# Reading an interface: a minibinder against a DUF7148 domain

A threonine sits on a strand of our target with its backbone available for hydrogen bonding, so that a binder can lay a strand of its own alongside. Nearby runs a helix bearing leucines, an arginine and a lysine. The target is a DUF7148 domain-containing protein from fabids, possibly just one domain of it, and the binder is a 78-residue miniprotein. Every structure and binding outcome here comes from computation, and none has been measured.

The target: MAVPVAKASAGNYGPTDDAEDGVSLGTMVLPLNTDLQRFESLLFQWANSLCQGANLPLPVPLRVDKIPGGARLGFITVGDGKTEVLVYIDCLVFPATDNSAPIFRAIRNGPLKDKEPPGEPRIMRSLLGALKKSVEIASV

The starting binder: GKLTDEEIAQKIYEEAKKFVKKPGKKVRNFFVGLDPDEPDVDYIADVVYNKKKKLYKIVIIRYKGDEEATATVEVPEQ

At the outset, binder Phe30 pairs its backbone with target Leu25 and that threonine, Thr27, and nestles among target Phe104, Met124, Leu127, Leu128 and Leu131. Binder Asp42 forms a salt bridge with target Lys132. We compare each variant with its parent, the best design so far, and substitutions are always in the binder.

## 1. Position 28

Consider isoleucine in place of Arg28. Relative to the parent, predicted affinity is lowered. The arginine, on the binder's first strand, only grazes target Leu25, yet with isoleucine the binder cannot be placed reliably. So faint a contact does not explain the loss. We keep arginine.

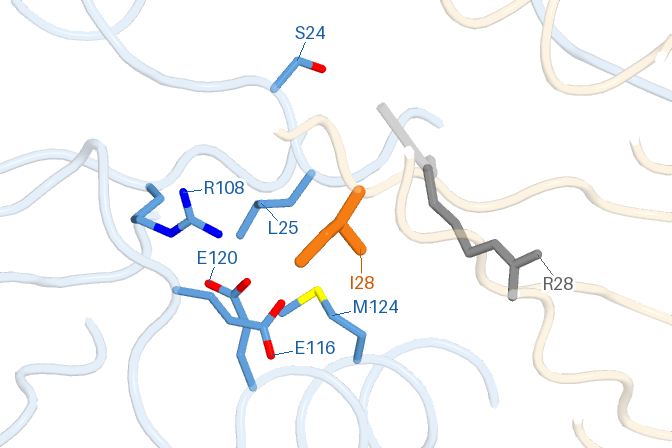
Isoleucine (orange) in place of Arg28 (gray), with target residues in blue, including Ser24, Leu25 and Glu120. In every panel, a dashed line is a polar contact in that particular model; some don't hold up in repeat predictions, and the text doesn't count them.

## 2. Position 27

In terms of predicted binding, tyrosine in place of Val27 is a large improvement over the parent. On the first strand, valine brushes target Ser24, and tyrosine merely brushes target Asp17. But the whole binder shifts: its Phe19 now rests against target Val29 and Ile103, and its Lys25 forms a salt bridge with target Asp17. The benefit plausibly comes from this repositioning. This variant becomes the parent.

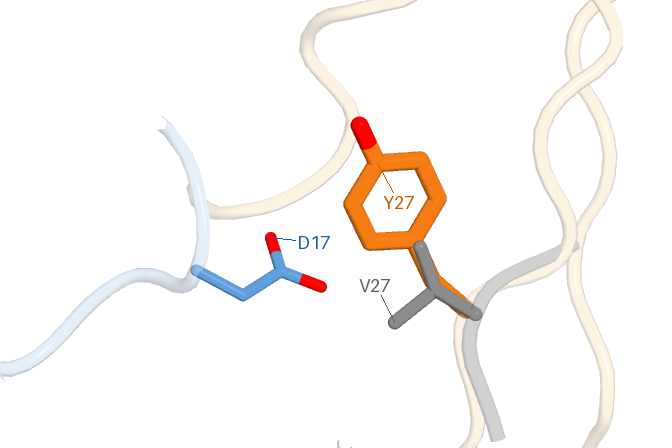
Tyrosine in place of Val27 near target Asp17, with the old binder laid onto the new pose.

## 3. Positions 28 and 43

With histidine in place of Arg28 and phenylalanine in place of Tyr43, the binder is expected to bind far less tightly. In the parent, Arg28 now lies against target Leu25 and Gly26 and pairs its backbone with target Thr27. Binder Tyr43, on the second strand, skims target Leu128. The variant has no trustworthy pose. Disturbed strand pairing is a possible cause, but we cannot separate the substitutions, and neither is kept.

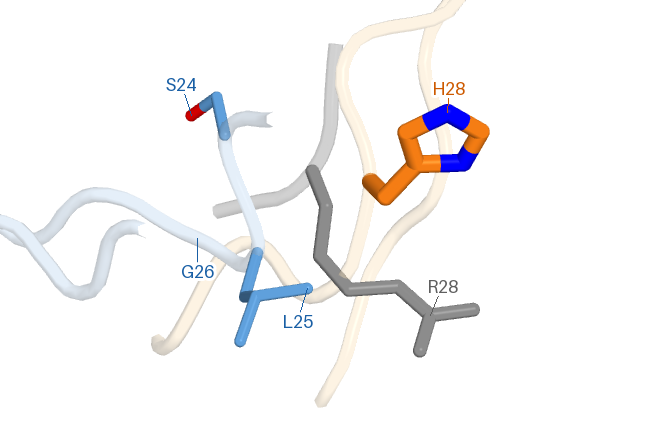
Histidine in place of Arg28, laid onto the parent's pose beside target Ser24, Leu25 and Gly26.

## 4. Position 31

The change is asparagine in place of Phe31, and the modelled hold on the target is tighter. Either residue at this first-strand position hardly reaches target Leu128, and binder Phe19 actually loses contact with target Ile103. The contacts leave the gain unexplained. Asn31 goes forward.

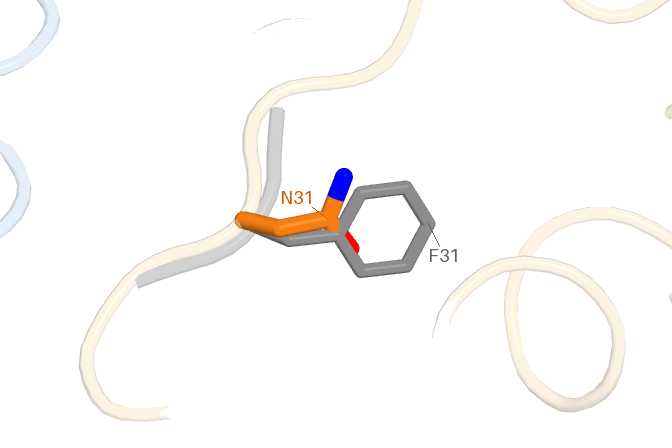
Asparagine in place of Phe31, with no target residue close enough to be drawn.

## 5. Positions 31 and 63

According to the prediction, the variant with valine in place of Asn31 and proline in place of Tyr63 binds worse than the parent. The pose moves, and Val31 pairs its backbone with target Thr27 and Val29 while touching target Met28. In exchange, binder Arg28 loses its backbone bond to target Thr27, and binder Lys25 its salt bridge.

On the third strand, Tyr63 leans on target Arg125 and Leu128, whereas proline makes no lasting contact. Proline also lacks the amide hydrogen that strands use for pairing. The losses apparently outweigh the new bonds, and the parent stays.

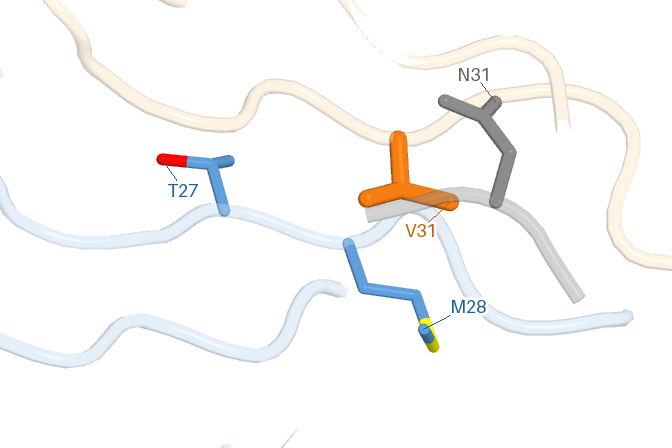
Valine in place of Asn31, with target Thr27 and Met28.

## 6. Position 29

For methionine in place of Asn29, the model expects binding to hold about level. Both first-strand residues make only glancing contact with target Thr27. Binder Phe30 picks up target Phe104, with no evident benefit. The parent is unchanged.

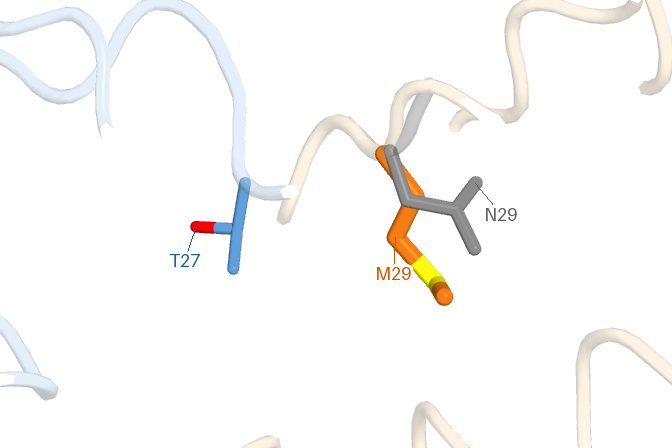
Methionine in place of Asn29, beside target Thr27.

## 7. Positions 15 and 32

Consider leucine in place of Glu15, together with isoleucine in place of Val32. Predicted affinity is sharply lowered. On the binder's helix, leucine keeps glutamate's contact with target Val29 and adds target Thr27. On the first strand, Val32 fits against target Met28 and Lys132, but isoleucine gives those up and just grazes target Val29. The spot may be too snug for a larger side chain, though removing glutamate's charge could matter too. Both are dropped.

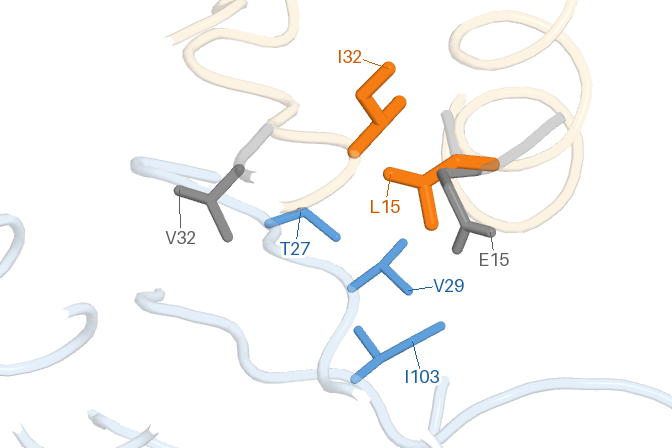
Isoleucine in place of Val32 and leucine in place of Glu15, with target Thr27, Val29 and Ile103 and the old binder laid onto the new pose.

## 8. Positions 18 and 31

In terms of computed binding, arginine in place of Lys18 with leucine in place of Asn31 is a long step backward. In the helix, position 18 trades a faint touch on target Val29 for equally faint ones on target Ala101 and Ile103. Position 31 loses its slight contact with target Leu128. As the binder shifts, its Phe30 gains target Met124, but its Lys25 loses the salt bridge and its Tyr63 leaves target Leu128. Those indirect losses may be the cost, and we keep neither substitution.

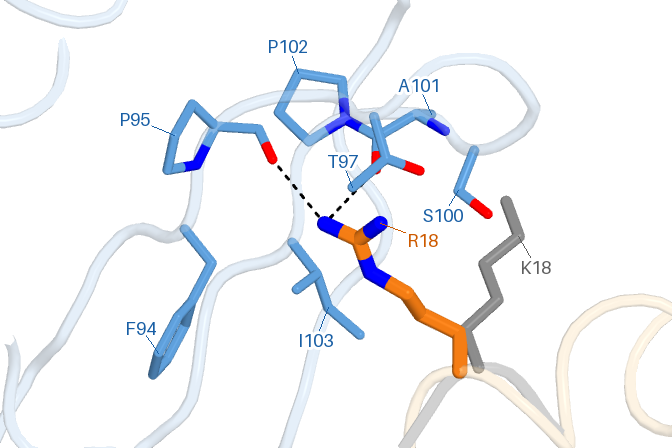
Arginine in place of Lys18 near target Ser100, Ala101 and Ile103, with the old binder laid onto the new pose.

## 9. Positions 27 and 42

With alanine in place of Tyr27 and arginine in place of Asp42, the binder is expected to bind much less tightly. No dependable pose emerges. Alanine removes the tyrosine that helped earlier despite scarcely touching target Asp17. On the second strand, Asp42 sits against target Leu128 and pairs with target Lys132, so arginine would bring like charges together. Either change could be responsible, and the parent stands.

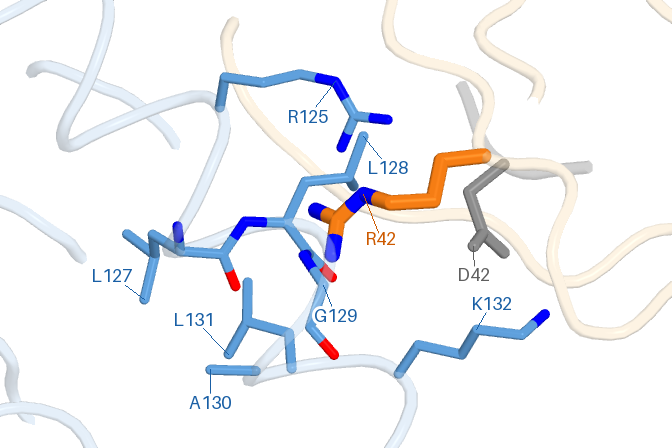
Arginine in place of Asp42, laid onto the parent's pose near target Arg125, Leu128 and Lys132.

## 10. Position 30

Here the change is leucine in place of Phe30, and the predicted hold is far looser. Phenylalanine reaches from the target's strand, at Gly26, Thr27 and Met28, to its helix, at Leu127, Leu128 and Leu131. Leucine keeps the backbone bond to target Thr27 and touches target Phe104, but loses Met28 and those helix leucines. The binder's Lys25 salt bridge also goes, as does the packing of its Asp42 against target Lys132. Being hydrophobic seems insufficient without the ring's reach. Phe30 stays.

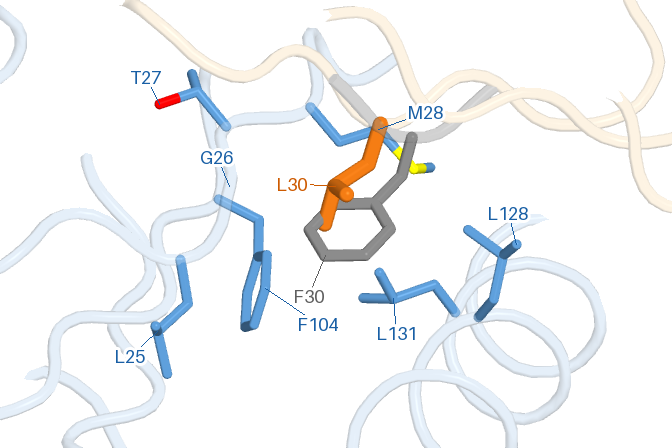
Leucine in place of Phe30, among target residues including Thr27, Met28, Phe104, Leu128 and Leu131.

## 11. Position 42

According to the prediction, the variant with isoleucine in place of Asp42 binds far worse than the parent. Isoleucine still lies against target Leu128 and Lys132, but it cannot form the salt bridge, and the backbone of binder Pro39 loses its hydrogen bond to the same lysine. Since the packing survives, we can infer that the polar bonds are what count here. We keep aspartate.

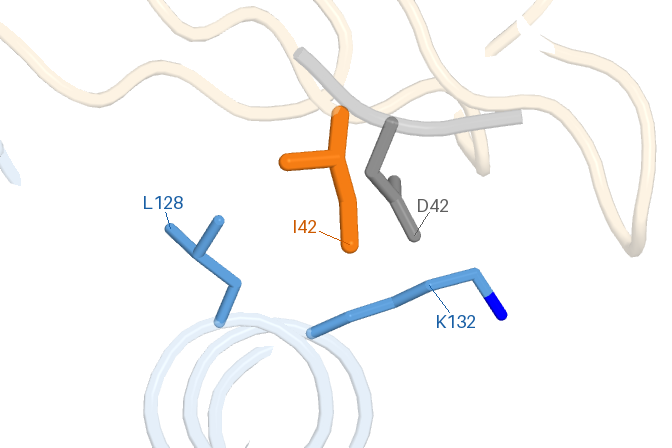
Isoleucine in place of Asp42, with target Leu128 and Lys132.

## 12. Position 30

For alanine in place of Phe30, the model expects binding to fall steeply. A methyl group cannot span the space between the target's strand and helix as the ring does, and the binder finds no convincing placement. Taken with the leucine variant, this suggests that Phe30 is an anchor, and it remains.

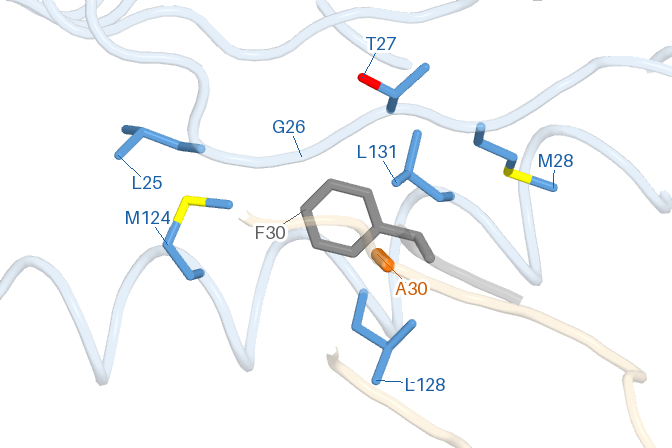
Alanine in place of Phe30, with target residues including Thr27, Met28, Met124, Leu128 and Leu131.

## 13. Positions 26 and 29

Consider proline in place of Lys26, along with methionine in place of Asn29. Predicted affinity is raised. Position 26, in a loop, has no stable target contact before or after. Yet Met29 now settles against target Thr27, which asparagine only brushes, and binder Tyr27 both touches and hydrogen bonds to that threonine. Binder Phe19 gains target Thr16, while binder Lys25 loses its salt bridge.

Methionine alone made little difference on this same parent, so proline appears to matter, by itself or in combination. Perhaps it stiffens the loop leading into the strand. Both substitutions go forward.

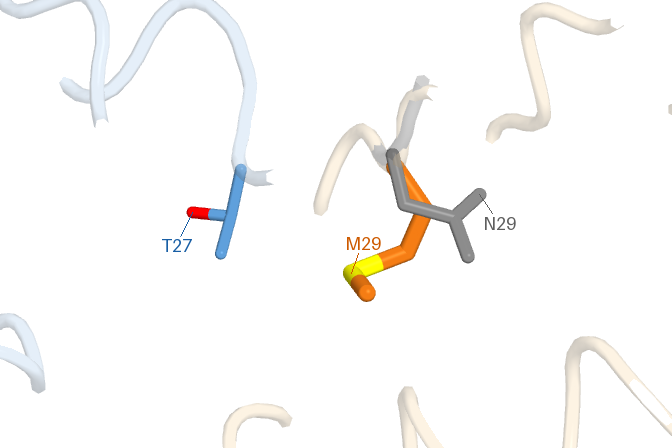
Methionine in place of Asn29, with target Thr27.

## 14. Position 21

In terms of predicted binding, threonine in place of Lys21 is neither a clear gain nor a loss. This loop lysine rests on target Asp18, while the shorter threonine only skims target Asp17 and Asp18. That contact seems to contribute little. The parent keeps its lysine.

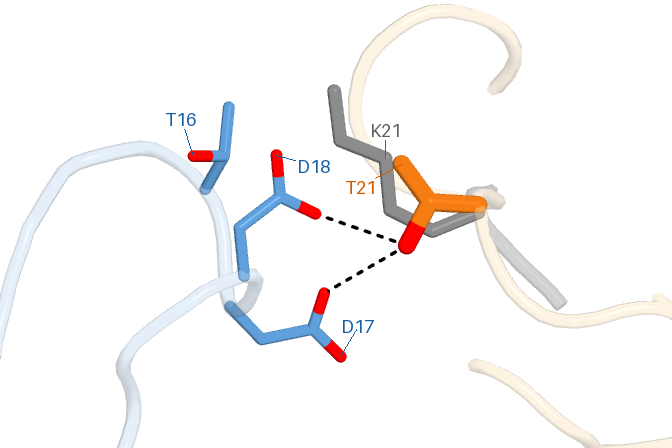
Threonine in place of Lys21, near target Thr16, Asp17 and Asp18.

## 15. Positions 15 and 63

With tyrosine in place of Glu15 and tryptophan in place of Tyr63, the binder is expected to bind far less tightly. Position 15 still meets target Val29, and position 63 still meets target Arg125 and Leu128. Elsewhere, binder Phe30 gains target Met124 and binder Val32 loses target Leu131. The added bulk may disturb the fit, but these small changes hardly explain so large a drop. Neither substitution is kept.

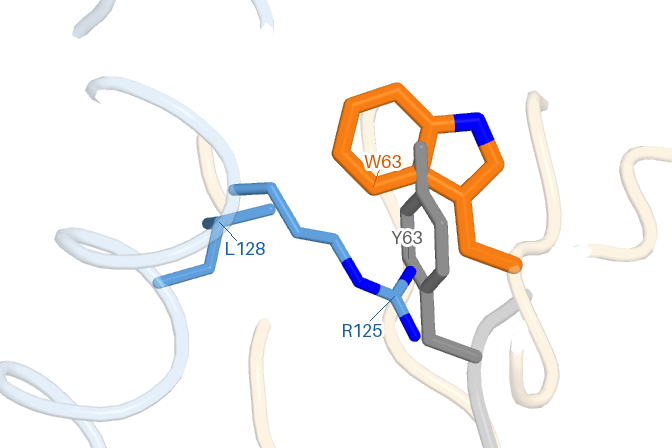
Tryptophan in place of Tyr63, with target Arg125 and Leu128.

## 16. Position 40

The change is tyrosine in place of Asp40, and the computed hold is much looser. Both loop residues lie at the fringe of target Lys132, but binder Val32 loses target Leu131 and Val135. The ring may unsettle nearby packing, or the lysine may favor a negative charge in its neighborhood. Aspartate stays.

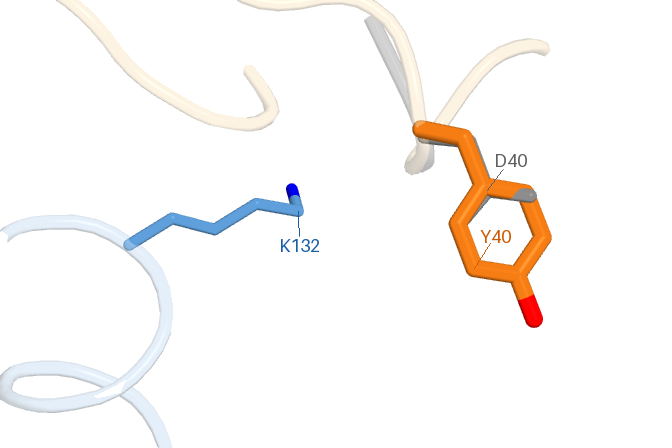
Tyrosine in place of Asp40, beside target Lys132.

## What this target wants

The best design is variant 13, which carries Pro26, Tyr27, Met29 and Asn31. It has a confidently modelled interface and is predicted to bind far better than the starting binder.

Its sequence: GKLTDEEIAQKIYEEAKKFVKKPGKPYRMFNVGLDPDEPDVDYIADVVYNKKKKLYKIVIIRYKGDEEATATVEVPEQ

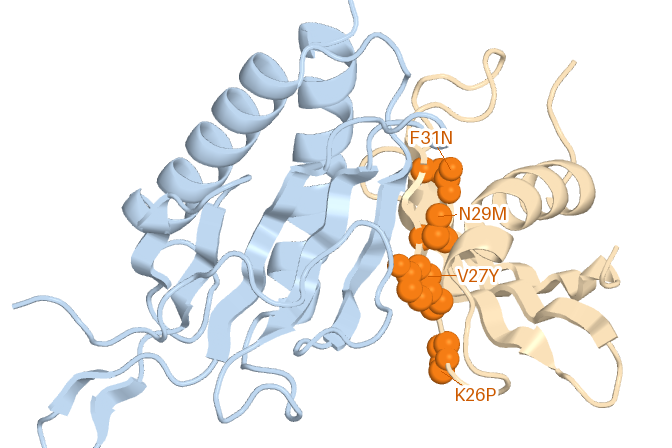
The whole final complex, with the target pale blue, the binder pale orange and the side chains that differ from the start as orange spheres.

The predictions favor a binder strand that pairs with target Thr27 through the backbones of Arg28 and Phe30. Position 30 calls for an aromatic ring that reaches the target's helix leucines, and position 42 for a carboxylate facing target Lys132. Single substitutions support both of these preferences, as well as keeping Arg28 and Asp40.

Around that core, the predictions favor tyrosine at 27, asparagine over phenylalanine at 31, and proline at 26 together with methionine at 29. Binder Phe19 covers target Thr27, Val29 and Ile103, though it is never varied. Binder Val32 and Tyr63 lie against the target's helix, and binder Glu15 against its strand, but the case for keeping them rests on paired substitutions.

The predictions argue against shrinking the ring at 30, replacing the acids at 40 or 42 with bulky uncharged residues and, less certainly, adding bulk at 15, 32 or 63 or putting proline in the third strand. They also reward attention to residues that scarcely touch the target, since a substitution there can change how the whole binder sits.